Fitting a nanobody to a DinB family protein

A surface that mixes histidines and charged groups with exposed hydrophobic side chains poses a chemical problem: a binder must cover the greasy parts without leaving polar groups buried and unpaired. Here a nanobody faced such a site on a DinB family protein from Flavobacterium sp. Every structure and every verdict on binding below came from computation, and none from experiment.

Target sequence: MSQNFLITTSLRNWEEQNKRLLNLVDYLSDEQLKSEIAPTKNTGIYLLGHLAAINYGMIVLFGLAENPQPQLDTIFLFNADKAITHNYKVSNLREVLTQSIKDLGEKLKLLTDLDWLDRHNNISVEEFKTQPHRNKINVLVNRTLHLSYHLGQLSLLKK

Starting nanobody: QVQLQESGGGLVQAGGSLRLSCAASGTTESIEAGGWYRQAPGKEREFVAAIIRRRYTYYADSVKGRFTISRDNAKNTVYLQMNSLKPEDTAVYYCAVALDNGFEAEDFRYWGQGTQVTVSS

Co-folded model of the target and the binder:
Amino acid sequence: MSQNFLITTSLRNWEEQNKRLLNLVDYLSDEQLKSEIAPTKNTGIYLLGHLAAINYGMIVLFGLAENPQPQLDTIFLFNADKAITHNYKVSNLREVLTQSIKDLGEKLKLLTDLDWLDRHNNISVEEFKTQPHRNKINVLVNRTLHLSYHLGQLSLLKK
Amino acid sequence: QVQLQESGGGLVQAGGSLRLSCAASGTTESIEAGGWYRQAPGKEREFVAAIIRRRYTYYADSVKGRFTISRDNAKNTVYLQMNSLKPEDTAVYYCAVALDNGFEAEDFRYWGQGTQVTVSS
């Protein structure tokens, strides 16, 4: 258990937003998830894959494991919705998202308080000397904000 | 205003090579992420490669092992070395950059006009 209350609070916020996300996704039907959140905007299924890709990207950023599903980056992160033909069904993406949250959550427990204050993998030791804010806890907070942004978008599907 | 200029496109036979360049001007900020996208006629624009900061590279499966993305920080320039070219690589190639934090396609706010790559069989 972390002794730093700011780290503990940040982790609790991440867990709470994921709980809200999973509750919303469970509430939404497959048909709702296939729909665009607004005309010409991303579909629910794209956002599920997108959030899963982000979760596995965090595991890599924190130096905790290799990305177990790197194809998600091509389909759901670096390409626009529908730019890549893929065979994922809604049920597959529900499972991928849920598993990505679980996998990341288990891996986060391996980080010590000092690890959280250390640089993430996309920043070099040299860059960190002049940009000390580019640490793992900053990534967690930033990705929690990003998650909450997409949670708000997904809520538009409830109708 | 930030401007991107692509160069290095053209016509090449299958199996050949081309090197694309993308030079950023109109800014004093360093490129955080550089990327290449392509669009064939009648298709959606699709991701080809990205480089985050200096070293973290990402590639579409269709080009992995054949294409190499790199950057020159001093020249604010991103490169795409394309080897073993195939007819299906024929497309307009667009350079894109992010100047602050770049983790995803939406972070690429600056785009070039595109350069044509045509690979004949």

Residues are numbered sequentially along each chain, without an antibody numbering scheme. Each trial mutated the reference, meaning the best design so far, and was compared with it.

Trial 1 made Glu32→Arg in CDR1, the nanobody's first binding loop, where the glutamate formed a salt bridge with target Arg134. The variant was inferior by the score and could not be placed reliably on the target. Putting a positive charge opposite another probably turned attraction into repulsion.

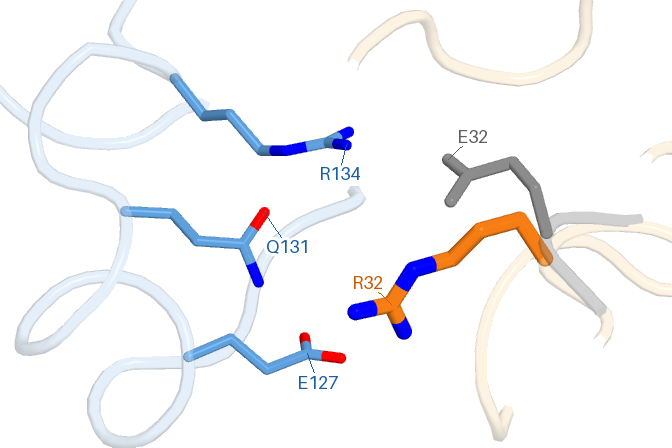
Glu32→Arg overlaid on the earlier pose, with the old side chain gray, the new one orange, and target Glu127, Gln131 and Arg134 blue. These views use one predicted model apiece and draw its polar contacts as dashes; the text follows the consensus of the predictions, so the two can differ.

Trial 2 combined Glu32→Gly, at the same salt bridge, with Tyr56→Trp in CDR2, where the tyrosine rested against target Asn122. By the score the pair was inferior, and its binding position was uncertain. Either the lost charge or the larger ring could have been responsible.

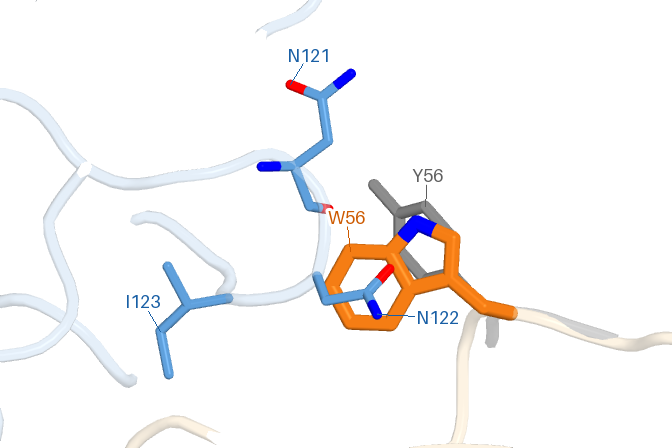
Tyr56→Trp overlaid on the earlier pose, beside target Asn121, Asn122 and Ile123.

Trial 3 made two mutations in CDR3, Asp100→Glu and Ala105→Ile. The aspartate had no consistent target contact, while the alanine touched target Phe78 and shared a backbone hydrogen bond with Leu77. This design was far superior by the score and became the reference, carrying both mutations forward. Ile105 kept the alanine's contacts and extended over target Asn79 and Ala80, whereas Glu100 still had no steady partner. Fuller coverage of this target loop by a branched hydrophobic side chain was the likelier cause, although neither mutation was tested alone.

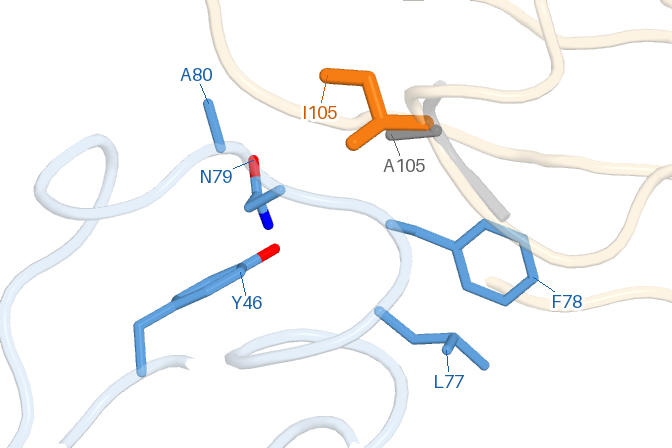
Ala105→Ile with target Tyr46, Leu77, Phe78, Asn79 and Ala80.

Trial 4 introduced Glu104→Asp in CDR3. The glutamate hydrogen-bonded to target His50 and His146 and lay against His50 and Leu77. The result was far inferior by the score. Aspartate retained the packing but made neither hydrogen bond, and nanobody Ile105 lost touch with target Ala80. With one methylene fewer, the same charge apparently could not reach both histidines.

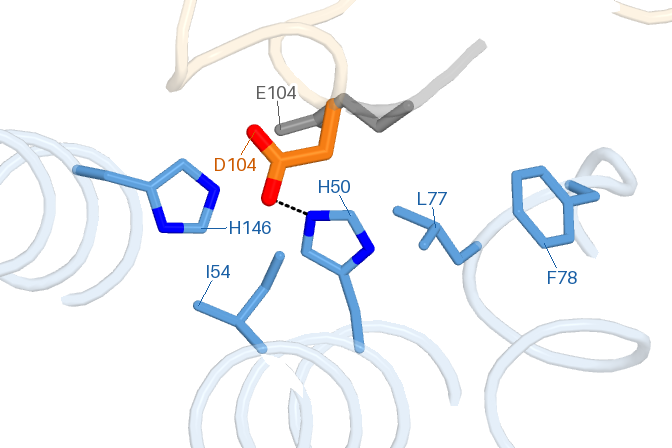
Glu104→Asp with target His50, Leu77 and His146.

Trial 5 paired Glu104→Asp, at those histidines, with Tyr58→Arg in CDR2, where the ring lay against target Asp73 and Phe78. The score rated the combination far inferior. In a shifted pose, Arg58 formed a salt bridge with Asp73, hydrogen-bonded to the backbone of target Pro70 and still touched Phe78. Asp104 bonded to His50 but not His146, and nanobody Phe47 lost its backbone hydrogen bond to target Asn79. The new polar contacts seemingly could not make up for what was lost.

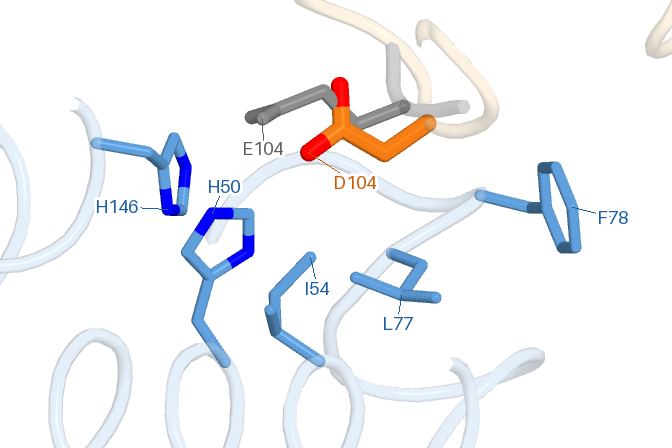
Glu104→Asp in the double mutant, with target His50, Leu77 and His146.

Trial 6 made Phe103→Leu in CDR3, replacing a ring that leaned on target Arg143. It proved inferior by the score. The nanobody moved, bringing the leucine against target Asn142. Nanobody Glu32 traded target Arg134 for Arg143, and although new hydrogen bonds appeared elsewhere, nanobody Arg53 lost its salt bridge to target Glu127. In this design, the ring may have helped hold the pose.

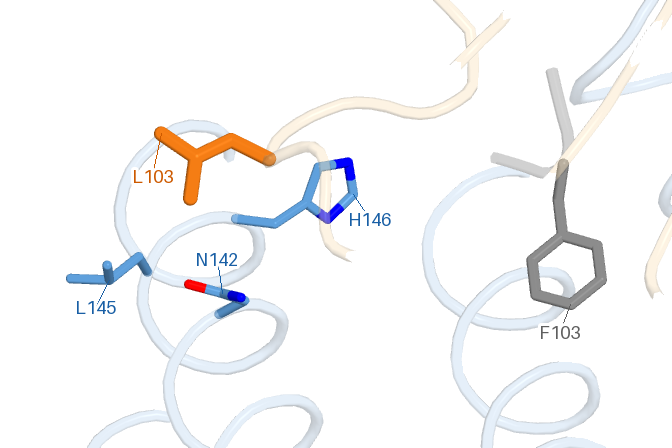
Phe103→Leu with target Asn142, Leu145 and His146, the earlier nanobody overlaid on the new pose.

Trial 7 tested Arg54→Tyr in CDR2, where the arginine formed a salt bridge with target Glu127. The two designs were about level by the score, so the reference stayed. Tyrosine settled against target Ser124 instead. The bridge may have been dispensable because neighboring Arg53 also paired with Glu127.

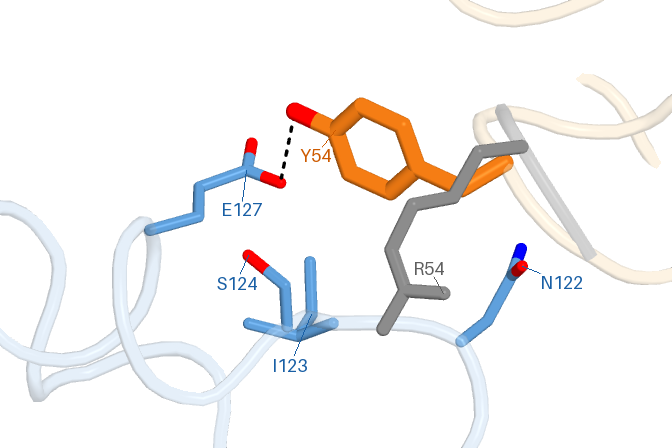
Arg54→Tyr with target Asn122, Ser124 and Glu127.

Trial 8 joined Arg53→Glu to Phe103→Leu. Besides pairing with target Glu127, Arg53 touched Asn122 and sat near the like charge of Arg134, while Phe103 lay on target Arg143. This variant was far inferior by the score. Glu53 touched target Leu61 and Asn122 but formed no salt bridge, and Leu103 met target Ile54 and Arg143. Because the drop exceeded that from the leucine alone, the charge reversal probably added harm by giving up Glu127.

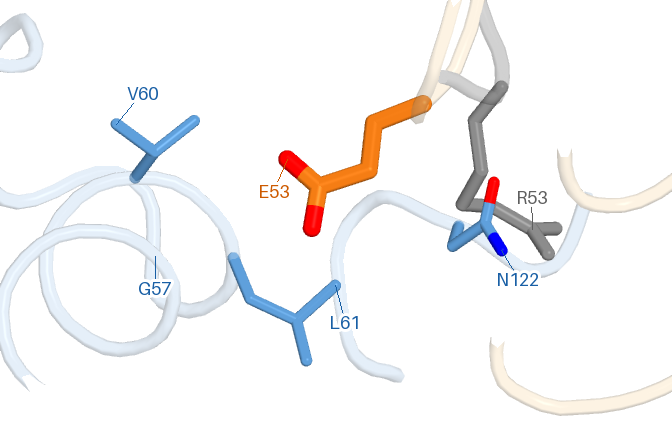
Arg53→Glu with target Val60, Leu61 and Asn122, the earlier nanobody overlaid on the new pose.

Trial 9 made Tyr56→Leu and Phe103→Val. In the reference, the tyrosine contacted target Val60 and Asn122, and the phenylalanine contacted Arg143. By the score, the outcome was far inferior. Leu56 kept only Asn122, and Val103 merely grazed target Ile54, Leu77, Phe78 and Arg143. Both smaller side chains probably left space unfilled, though their effects could not be separated.

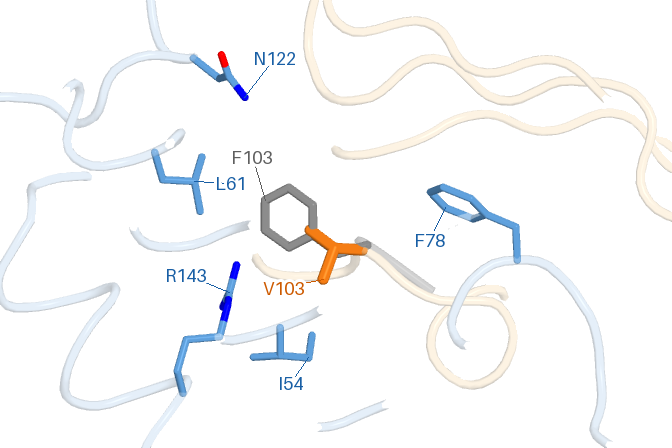
Phe103→Val with target Ile54, Phe78 and Arg143.

Trial 10 used Glu104→Gln, exchanging the acid that bonded to target His50 and His146 for an amide of similar size. The design was inferior by a wide margin in the score. Glutamine rested against His146 without bonding to either histidine. Length alone was therefore insufficient, which suggested that the carboxylate's charge or its paired acceptor oxygens mattered.

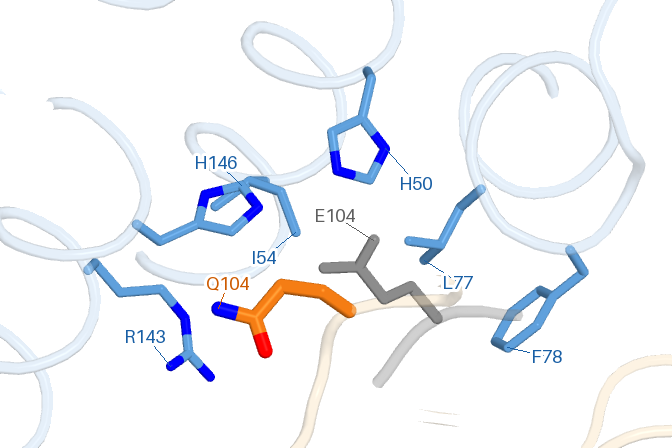
Glu104→Gln with target His50, Arg143 and His146.

Trial 11 reversed the charge at the same histidine contact with Glu104→Arg. The score placed it as inferior, though less severely than the aspartate or glutamine. Arginine lay along target His50, Ile54 and Leu77 and hydrogen-bonded to His146, but approached the positive Arg143. Its reach may have salvaged part of the interaction despite that repulsion.

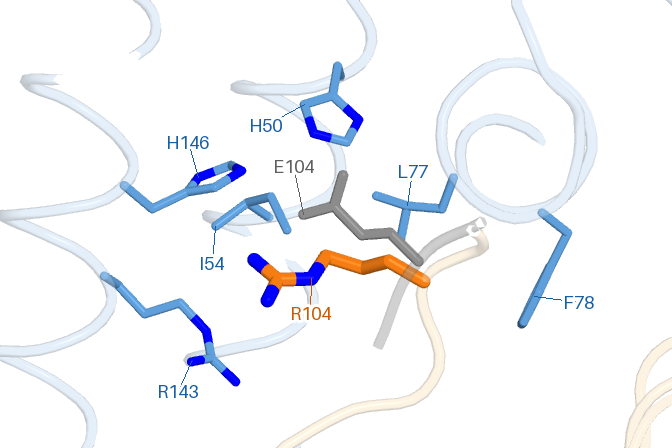
Glu104→Arg with target His50, Ile54, Leu77, Arg143 and His146.

Trial 12 made Glu104→Ile, putting a hydrocarbon where the acid had met the target histidines and Leu77. It was far inferior by the score, and no dependable pose emerged. Isoleucine's inability to form side-chain hydrogen bonds was a plausible reason.

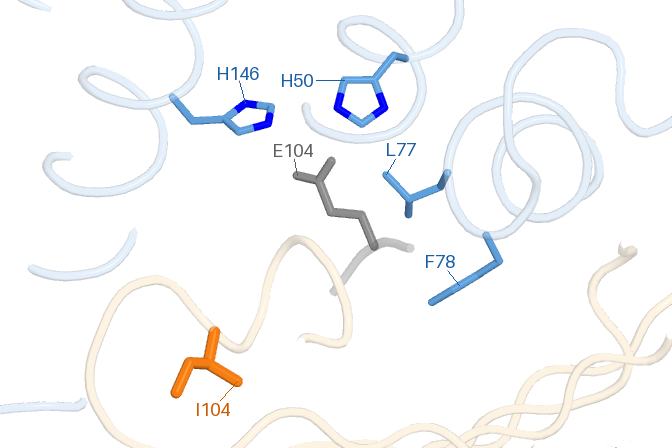
Glu104→Ile overlaid on the earlier pose, with target His50, Leu77 and His146.

Trial 13 shortened the partner of target Arg134 through Glu32→Asp. The score was essentially unchanged, and the reference kept its glutamate. Aspartate preserved the salt bridge, suggesting that this position, unlike position 104, accepted an acid of either length.

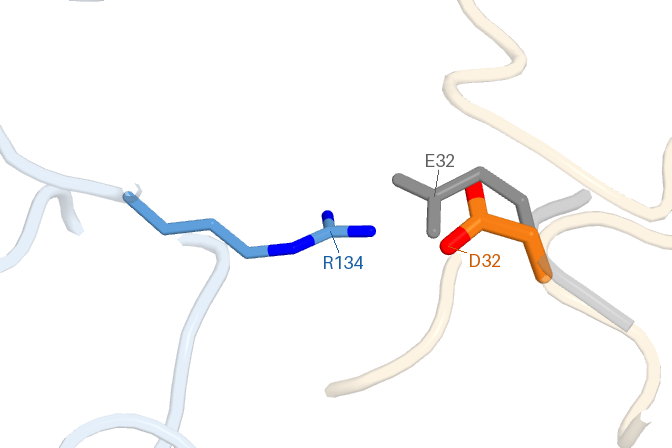
Glu32→Asp with target Arg134.

Trial 14 introduced Asn101→Trp in CDR3, where the asparagine only brushed target Asn142. Superior by the score, this variant became the reference. The tryptophan lay against target Leu77 and Phe78, probably burying more of that hydrophobic patch. Nearby bonds also rearranged: nanobody Glu104 exchanged target His50 for His150, and the backbone of nanobody Phe103 took up His50. In CDR2, Ile52 gained a backbone hydrogen bond to target Asn122, while Tyr56 lost contact with target Val60.

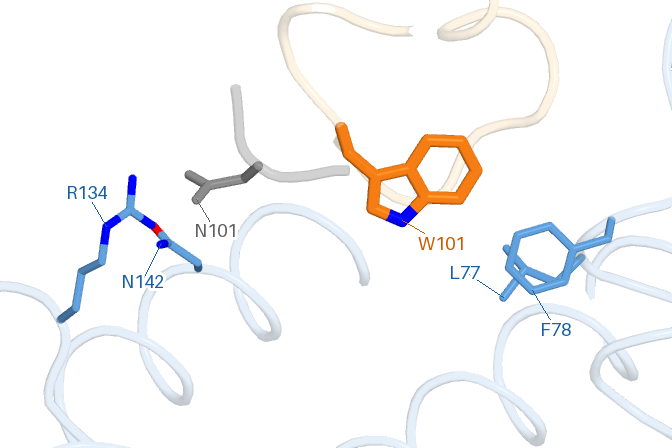
Asn101→Trp with target Leu77, Phe78 and Asn142.

Trial 15 made Phe103→Leu in this reference, where the phenylalanine touched target Ile54 and Arg143 and bonded through its backbone to His50. The mutation was superior by the score and was carried forward. Leucine kept those contacts and added target His146, while nanobody Tyr56 regained target Val60 and hydrogen-bonded to its backbone. The same mutation had been inferior in trial 6, and the only sequence difference was Trp101. The tryptophan had probably reseated the loop so that leucine fitted better than the ring.

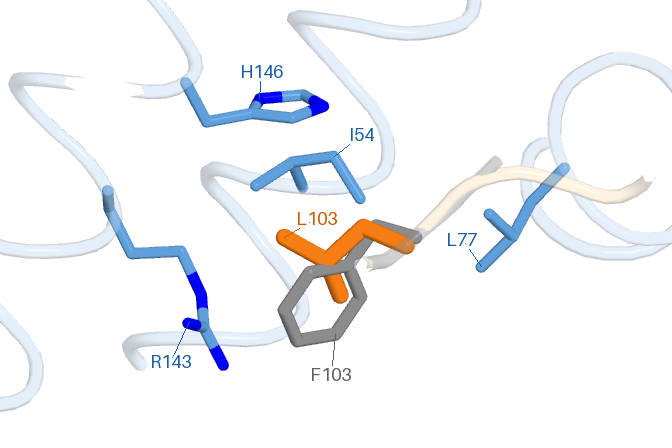
Phe103→Leu with target Ile54, Leu77, Arg143 and His146.

Trial 16 tested Arg54→Ser, removing a side chain that lay against target Glu127 and formed a salt bridge with it. The variant was comparable by the score and was not kept. Serine made only glancing contact with target Asn122 and Glu127. Elsewhere, nanobody Glu32 regained a salt bridge to target Arg134 that the reference by then lacked, and Tyr56 lost a hydrogen bond to target Asn121. As in trial 7, the arginine seemed replaceable.

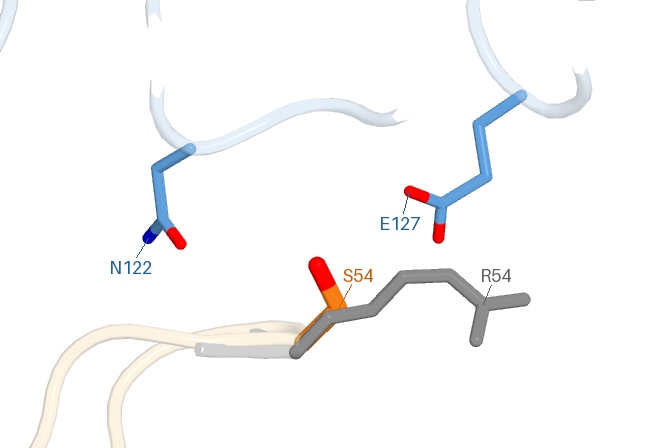
Arg54→Ser with target Asn122 and Glu127.

The best design overall came from trial 15 and carried Asp100→Glu, Asn101→Trp, Phe103→Leu and Ala105→Ile, all in CDR3. It was far superior to the start by the score, and its interface was predicted with confidence.

Final nanobody: QVQLQESGGGLVQAGGSLRLSCAASGTTESIEAGGWYRQAPGKEREFVAAIIRRRYTYYADSVKGRFTISRDNAKNTVYLQMNSLKPEDTAVYYCAVALEWGLEIEDFRYWGQGTQVTVSS

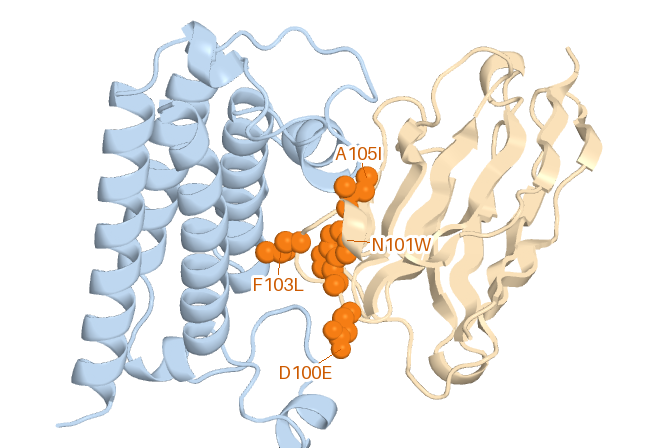
The final complex, with the target pale blue, the nanobody pale orange and the mutated side chains as orange spheres.

The predictions favored generous hydrophobic cover for the target stretch from Leu77 to Ala80. Nanobody Trp101 and Ile105 supplied it, with Phe47, Ala50, Ile52 and Tyr58 also gathered around target Phe78. They favored glutamate at nanobody position 104, reaching target His146 and a second histidine, and leucine at 103 only once Trp101 was present. In CDR2 they favored keeping Arg53 opposite target Glu127 and Tyr56 near target Val60 and Asn122, although both were changed only alongside other mutations. Position 54 tolerated tyrosine or serine, and position 32 accepted either acid, though its salt bridge was absent from the final model.

For predicted binding, the changes to avoid were a shorter, neutral or positive side chain at 104, charge reversal at 32 or 53, and shrinking the side chains at 56 and 103 together.